Mutating a nanobody against a bacterial sugar ABC transporter permease

The target was a bacterial sugar ABC transporter permease, with this sequence: MANTSNVKLTIAFTDLDWDDEERETEAQRLLAEMFELDEVENVYRPLDPHPPEGNKALGGFLVGLLTAEVSAGNAKKLCGFLGDRLSGKSIELEVEANGRKLKVKANSREELAAAVEAAQKFVTG

The starting nanobody, numbered sequentially along its chain, was: QVQLQESGGGLVAAGGSLRLSCAASGNTSGIYLMGWYRQAPGKERELVASISKGGRTNYADSVKGRFTISRDNAKNTVYLAMASLKPEDTAVYYCAATDLSYLSKSARSPEAYQYWGQGTQVTVSS

A model of the two together, with the target as the first chain:
């Protein structure tokens, strides 16, 4: 079975009550946690290719975002981790597979589970 | 600001062993990934081994089974145990480190690392 990295997940923290510093802190915490997971082939902070001048304190990274790359075989397990870890948080999940993109939002545990399922079907369809 | 200081280099016969140490000082709280690069004369600097704060390791294929990287988070120190040394291992060995913001799990390029030591010479005689 080909297990090359073929699913890219971008996670954004979208809680309206958070400021940029809180979003950035959570993105960094999640990045460190995902770095340690065997299921994750790559994880990193996406760079802003055209950073606005007001965002220089963050080194040109997109605030509060991280991207993970996983095989299709590990995508379901990674989504389970995200569902547990991000329960109760507002997030936006972008899934890229086979040149196609799906963007979903989740503001509750039930919405996150539905978003994860939609993403998994998207990867396999 | 982070400062990295290597020690433990020297001259050793082929088949021998050395242990390199690298102590980090300064504002070290943000450092997540530490590692060792080496550069032989006329060659590009290459990754030897890296270790995360969580203990995840990565090794160059040329050193797997012979070198072991380890880390003491309390001392902010990383070690490289080198065994079964070959003349091809002769190089300046550099300690490197980067903080969480620059972290990329798959990156092996020197540009992914923010902080560098001065280097320590390892010479393996045939």
């Amino acid at each position: 079975m080909a297990n090359t990295s073929n699913v890219k997940l971008t996670i954004a923290f979208t809680d309206l009550d958070w400021d940029d510093e809180e979003r950035e802190t959570e993105a960094q915490r999640l990045l460190a946690e995902m770095f340690e997971l065997d299921e994750v082939e790559n994880v990193y902070r996406p760079l802003d290719p055209h950073p606005p001048e007001g965002n220089k304190a963050l080194g040109g990274f997109l605030v509060g975002l991280l991207t993970a790359e996983v095989s299709a075989g590990n995508a379901k397990k990674l989504c389970g981790f995200l569902g547990d870890r991000l329960s109760g948080k507002s997030i936006e999940l972008e899934v890229e597979a086979n040149g196609r993109k799906l963007k979903v939002k989740a503001n509750s545990r039930e919405e996150l589970a539905a978003a994860v399922e939609a993403a998994q079907k998207f990867v396999t369809g | 600001q982070v400062q990295l200081q290597e020690s433990g280099g020297g001259l050793v016969a082929a088949g021998g062993s050395l242990r390199l140490s690298c102590a980090a000082s300064g504002n070290t709280s943000g450092i997540y990934l530490m590692g060792w690069y080496r550069q032989a004369p006329g060659k590009e600097r290459e990754l030897v081994a890296s270790i995360s704060k969580g203990g995840r390791t990565n090794y160059a294929d040329s050193v797997k089974g012979r070198f072991t990287i380890s880390r003491d988070n309390a001392k902010n120190t990383v070690y490289l145990a080198m065994a079964s040394l070959k003349p091809e291992d002769t190089a300046v060995y550099y300690c490197a480190a980067t903080d969480l913001s620059y972290l990329s799990k798959s990156a092996r390029s020197p540009e992914a690392y923010q902080y560098w030591g001065q280097g320590t010479q390892v010479t393996v005689s045939s």

All structures and binding changes described here are computational predictions, not experimental observations.

The first variant carried Y102R in the nanobody's CDR3, where the tyrosine only grazed target F61. The mutation was predicted to be neutral, and the parent was kept. The arginine brushed target L58 and F61, while binder S104 lost its hydrogen bond to target N42. Such light contact may explain why the exchange mattered little.

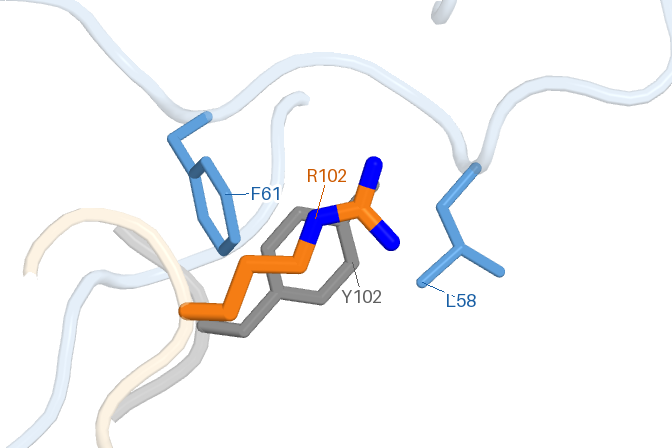
Y102R beside target L58 and F61, with the old side chain gray, the new one orange and target residues blue. Only one of the repeated predictions is pictured each time, with dashes for its possible hydrogen bonds; some don't hold up in repeat predictions, and the text doesn't count them.

L103F enlarged a CDR3 leucine that rested against L31 and F35 on a target helix. This variant was predicted to bind far worse, and it could not be placed reliably on the target. Both side chains are hydrophobic, so the bulkier, rigid ring probably did not fit the space.

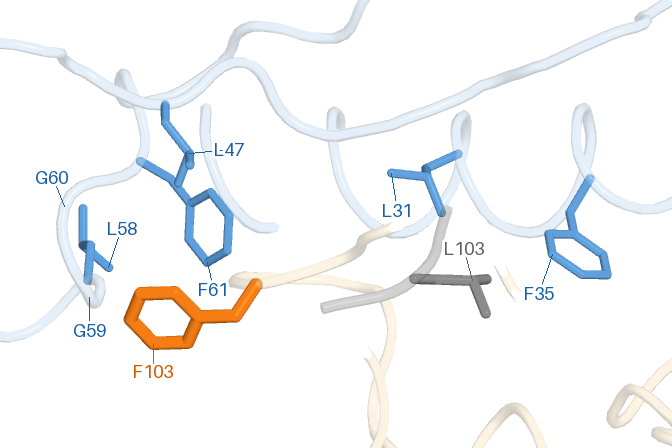
L103F laid onto the parent's pose, with target L31, F35, L47 and L58 to F61.

Y32R+R56K+L103V changed all three binding loops. In CDR1, Y32 lay against target A32, F35 and E36, hydrogen bonding to E36 and the A32 backbone. In CDR2, R56 lay along target F35 and E36, hydrogen bonded to their backbones and formed a salt bridge with D38. L103 touched target L31 and F35. The result was a large predicted loss, with no dependable binding geometry. Lysine keeps arginine's charge but lacks its broad hydrogen-bonding head, although no single mutation could be blamed.

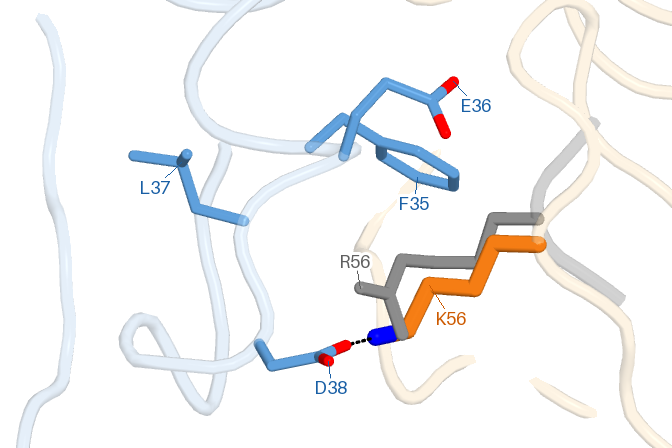
R56K with target F35, E36, L37 and D38.

Y32S+R56K+L100E replaced the same tyrosine and arginine, along with a CDR3 leucine that contacted target Q28, L31 and A32. It underperformed badly in silico, and its placement was uncertain. Removing an aromatic ring, altering the arginine's bonds and putting a charge against a largely nonpolar patch could each have contributed.

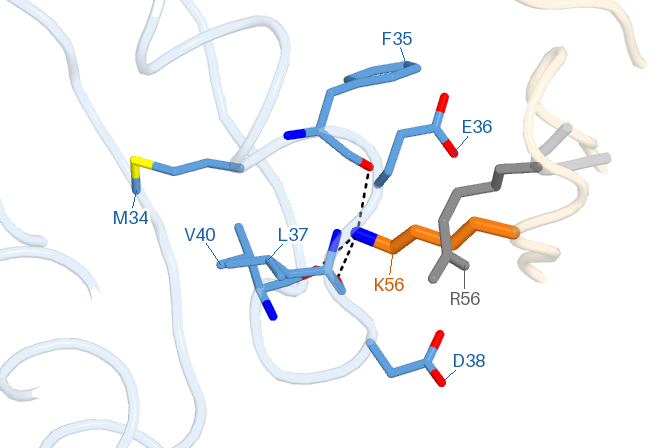
R56K with target M34, F35, E36, L37, D38 and V40.

S104P removed a CDR3 serine that hydrogen bonded to N42 on a target strand. The mutation was predicted to diminish binding, and no trustworthy pose emerged. Proline has no hydroxyl and restricts the backbone, either of which may have been costly in this parent.

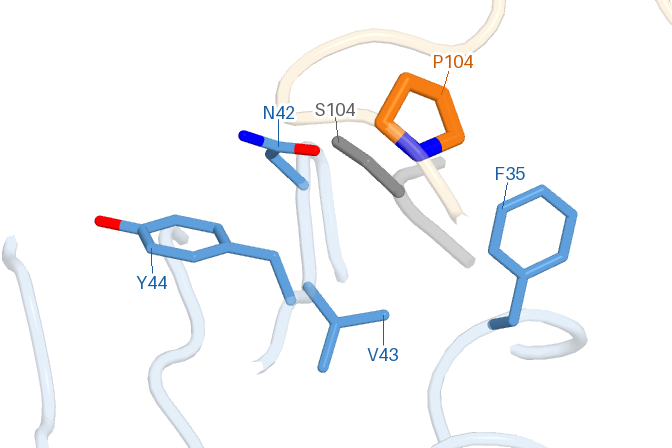
S104P with target F35, N42, V43 and Y44.

R56F+L100F+Y102F put phenylalanine in place of the arginine bonded to target F35, E36 and D38, the leucine on Q28, L31 and A32, and the tyrosine near F61. The combination was predicted to be strongly deleterious, leaving the pose unresolved. Phenylalanine cannot reproduce the arginine's polar bonds and may have crowded position 100, but these effects were not separated.

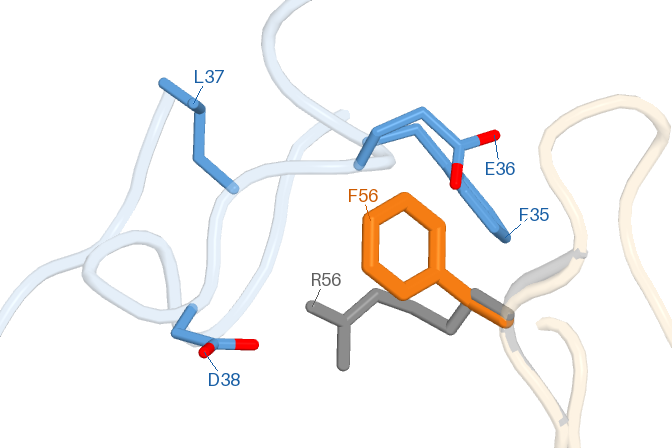
R56F laid onto the parent's pose, with target F35, E36, L37 and D38.

L100I exchanged the leucine on target Q28, L31 and A32 for its isomer. The variant was predicted to bind better and became the parent. Isoleucine kept Q28 and A32, although in this model it no longer reached L31, and binder Y32 stopped lying against target E36. The contacts did not explain the gain. Branching nearer the backbone may have steadied the loop while preserving hydrophobic bulk.

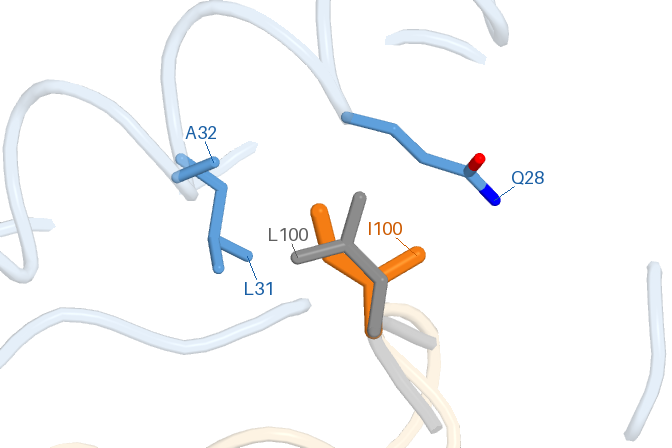
L100I with target Q28, L31 and A32.

In Y32F+Y102R+S104P, the residues replaced were Y32, which touched target A32 and F35 and hydrogen bonded to E36 and the A32 backbone; Y102, now against target F61; and S104, bonded to target N42. Together the mutations gave a predicted gain, and all were carried forward. F32 kept the nonpolar contacts without the hydrogen bonds, while R102 and P104 both met target F61. Binder L103 gained a backbone-to-backbone hydrogen bond with target R45, and R56 added bonds involving target E36 and L37, while binder K105 let go of F35 and L37. CDR3 seems to have settled differently. No mutation could be credited alone, but S104P had been unfavorable by itself in the starting design, which suggests that its effect depended on the surrounding residues.

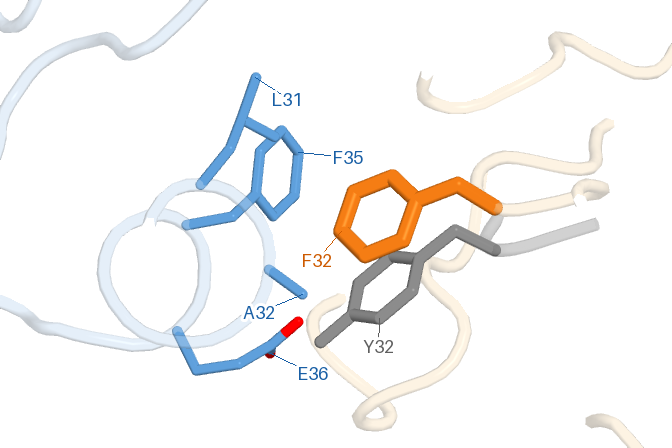
Y32F with target L31, A32, F35 and E36.

T98I altered a threonine near the start of CDR3 that had no persistent contact with the target. It outperformed the parent in silico and was retained. The isoleucine made no lasting contact either, so any benefit was presumably indirect, perhaps through firmer packing beneath the loop.

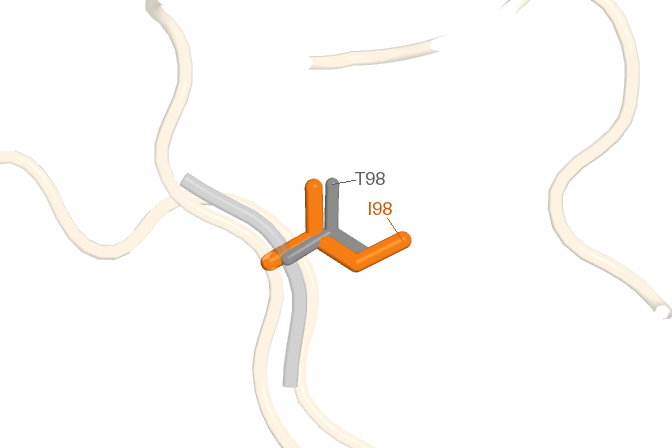
T98I, with no target residue close enough to be drawn.

S101V replaced a CDR3 serine that lightly touched target E24, Q28, R45 and F61. A predicted loss followed, and the parent stood. Valine skimmed the same residues, and binder L33 gained contact with target F35. The contacts offered no clear cause, though these mostly polar neighbors may suit a small hydroxyl better than a branched hydrocarbon.

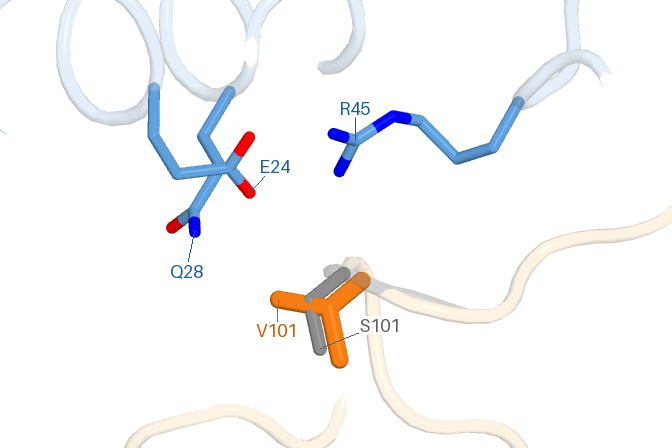
S101V with target E24, Q28 and R45.

G55H added a side chain to a CDR2 glycine at the fringe of target E36. Predicted binding was essentially unchanged, and the mutation was not kept. Histidine was just as peripheral, apparently finding little to grip or to clash with.

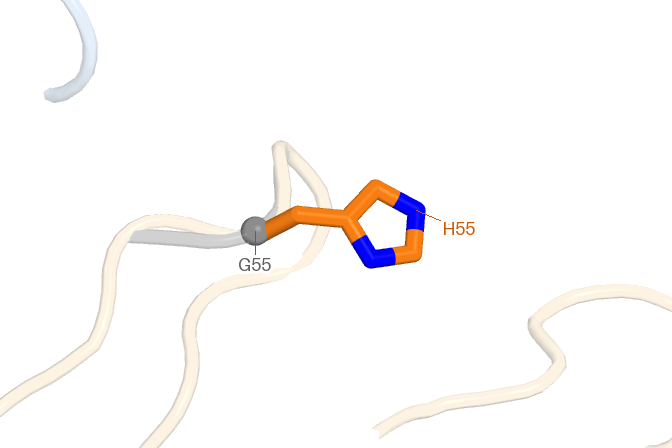
G55H, with no target residue close enough to be drawn.

I100T changed the isoleucine that, in the current parent, contacted target Q28, L31 and A32. It was predicted to diminish binding sharply, and the model could not settle on a pose. Threonine also branches near the backbone but is smaller and polar, so branching alone appeared insufficient without hydrophobic bulk.

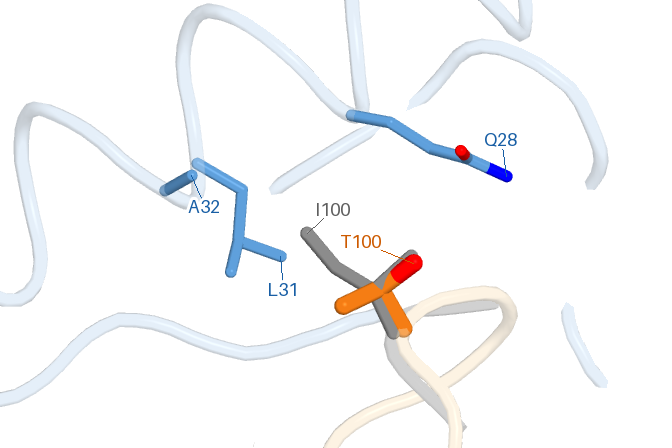
I100T laid onto the parent's pose, with target Q28, L31 and A32.

R56E reversed the charge of the arginine that bonded to target F35 and E36 and paired with D38. The predicted loss was large, and no reliable complex was obtained. Glutamate would be expected to repel the acidic E36 and D38, and its side chain cannot donate hydrogen bonds to backbone carbonyls.

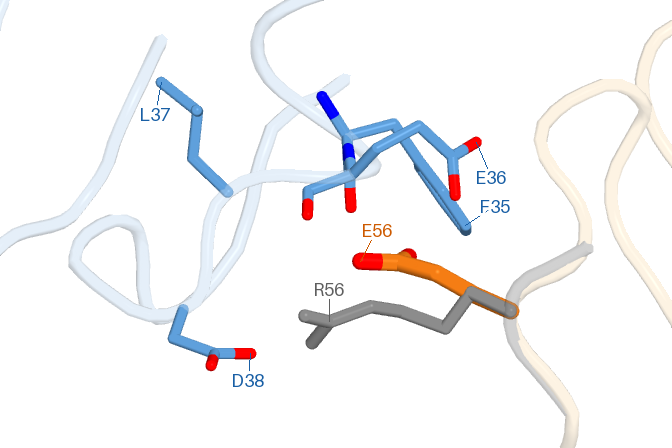
R56E laid onto the parent's pose, with target F35, E36, L37 and D38.

R56N put a neutral amide in place of that same arginine, at target F35, E36 and D38. This variant was also predicted to bind far worse, with an uncertain pose. Because asparagine brings no repelling charge, the result suggested that arginine's reach, positive charge or both were needed.

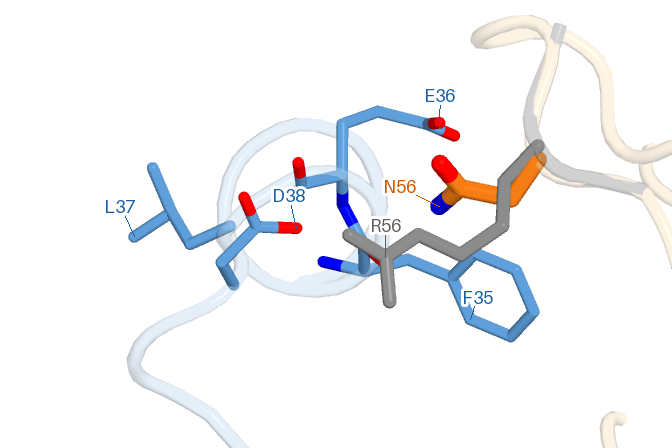
R56N laid onto the parent's pose, with target F35, E36, L37 and D38.

F32M+G54Y+R102Y replaced the ring on target A32 and F35, a CDR2 glycine that grazed target E36, and the arginine on target L58 and F61. The variant fell far below the parent in silico and had no well-defined placement. Loss of the ring or crowding at position 54 was plausible. Tyrosine at 102 had been tolerated in earlier parents, but its share here was unknown.

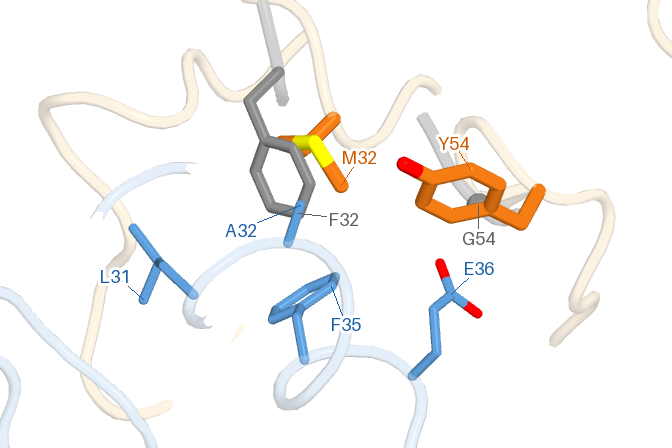
F32M and G54Y with target L31, A32, F35 and E36.

G54N+I100V+S101T altered the glycine near target E36, the isoleucine on Q28, L31 and A32, and the serine near E24, Q28, R45 and F61. These mutations were jointly predicted to be highly deleterious, and the pose was doubtful. Valine shortened a hydrophobic contact, threonine added a branch where valine had fared poorly, and asparagine reduced backbone freedom. Any of them might have been responsible.

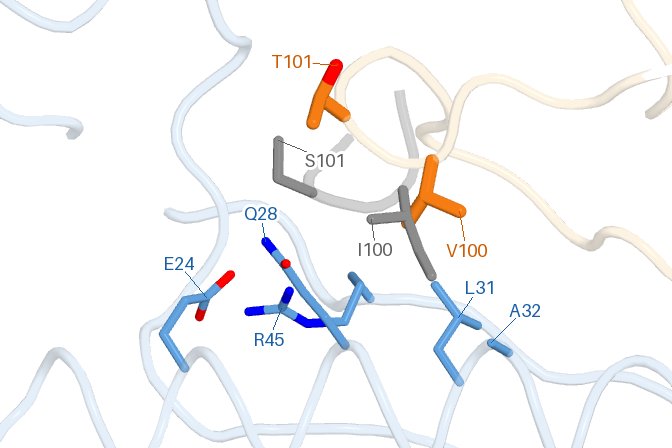
I100V and S101T with target E24, Q28, L31, A32 and R45.

P104K replaced the proline that sat against target F61. The variant was predicted to bind much worse. Lysine lay on target N42 and Y44 instead. Binder L33 and K105 gained contact with target F35, and K105 moved away from the like charge of target K8, but the hydrogen bonds from binder L103 to target R45 and from binder R56 to the F35 backbone disappeared. In this parent, proline probably held CDR3 in a shape that a flexible lysine could not maintain.

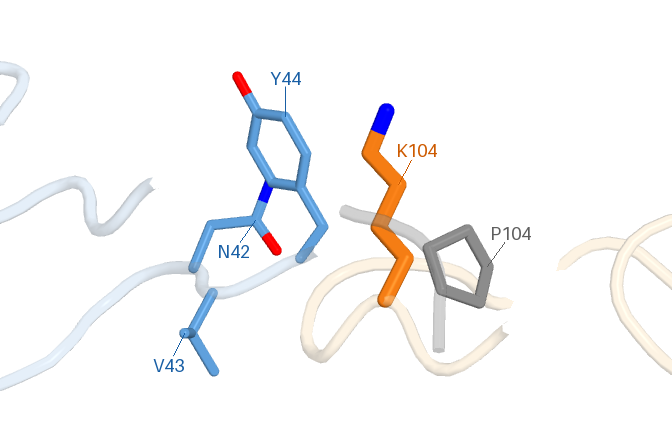
P104K with the parent laid onto the variant's pose, beside target N42, V43 and Y44.

The best design overall carried Y32F+T98I+L100I+Y102R+S104P. It was predicted to bind far better than the starting nanobody, with a confidently modelled interface. Its sequence was: QVQLQESGGGLVAAGGSLRLSCAASGNTSGIFLMGWYRQAPGKERELVASISKGGRTNYADSVKGRFTISRDNAKNTVYLAMASLKPEDTAVYYCAAIDISRLPKSARSPEAYQYWGQGTQVTVSS

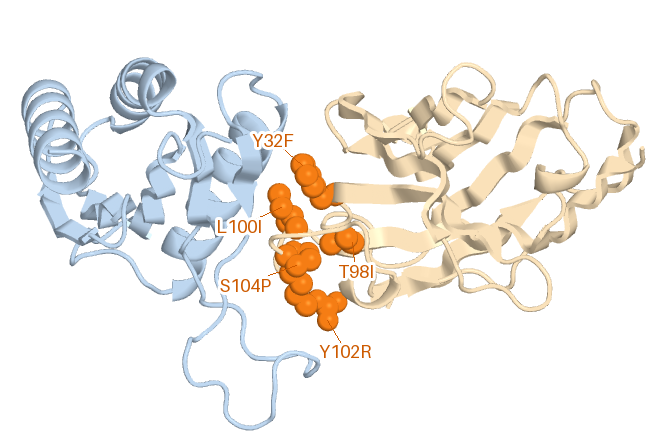
The final complex, with the target pale blue, the binder pale orange and the mutated side chains as orange spheres.

On this target, the predictions favor well-fitted hydrophobic side chains along the helix bearing Q28, L31, A32 and F35: an aromatic ring at binder position 32, isoleucine at 100 and leucine at 103. They favor arginine at 56, where it reaches the backbone of target F35 and E36 and the charge of D38. Proline at 104 is favored in the company of the other retained mutations, lying with R102 against target F61, and isoleucine at 98 seems to help from outside the interface. Binder S52, bonded to target E36, and K105, paired with target E69 and resting on Y44, also contribute contacts, though neither was varied.

The predictions argue against an acidic or short neutral residue at 56, a small polar one at 100, a bulky ring at 103, valine at 101 and lysine at 104. Positions 55 and 102 each tolerated a very different side chain, with no predicted benefit from that change alone.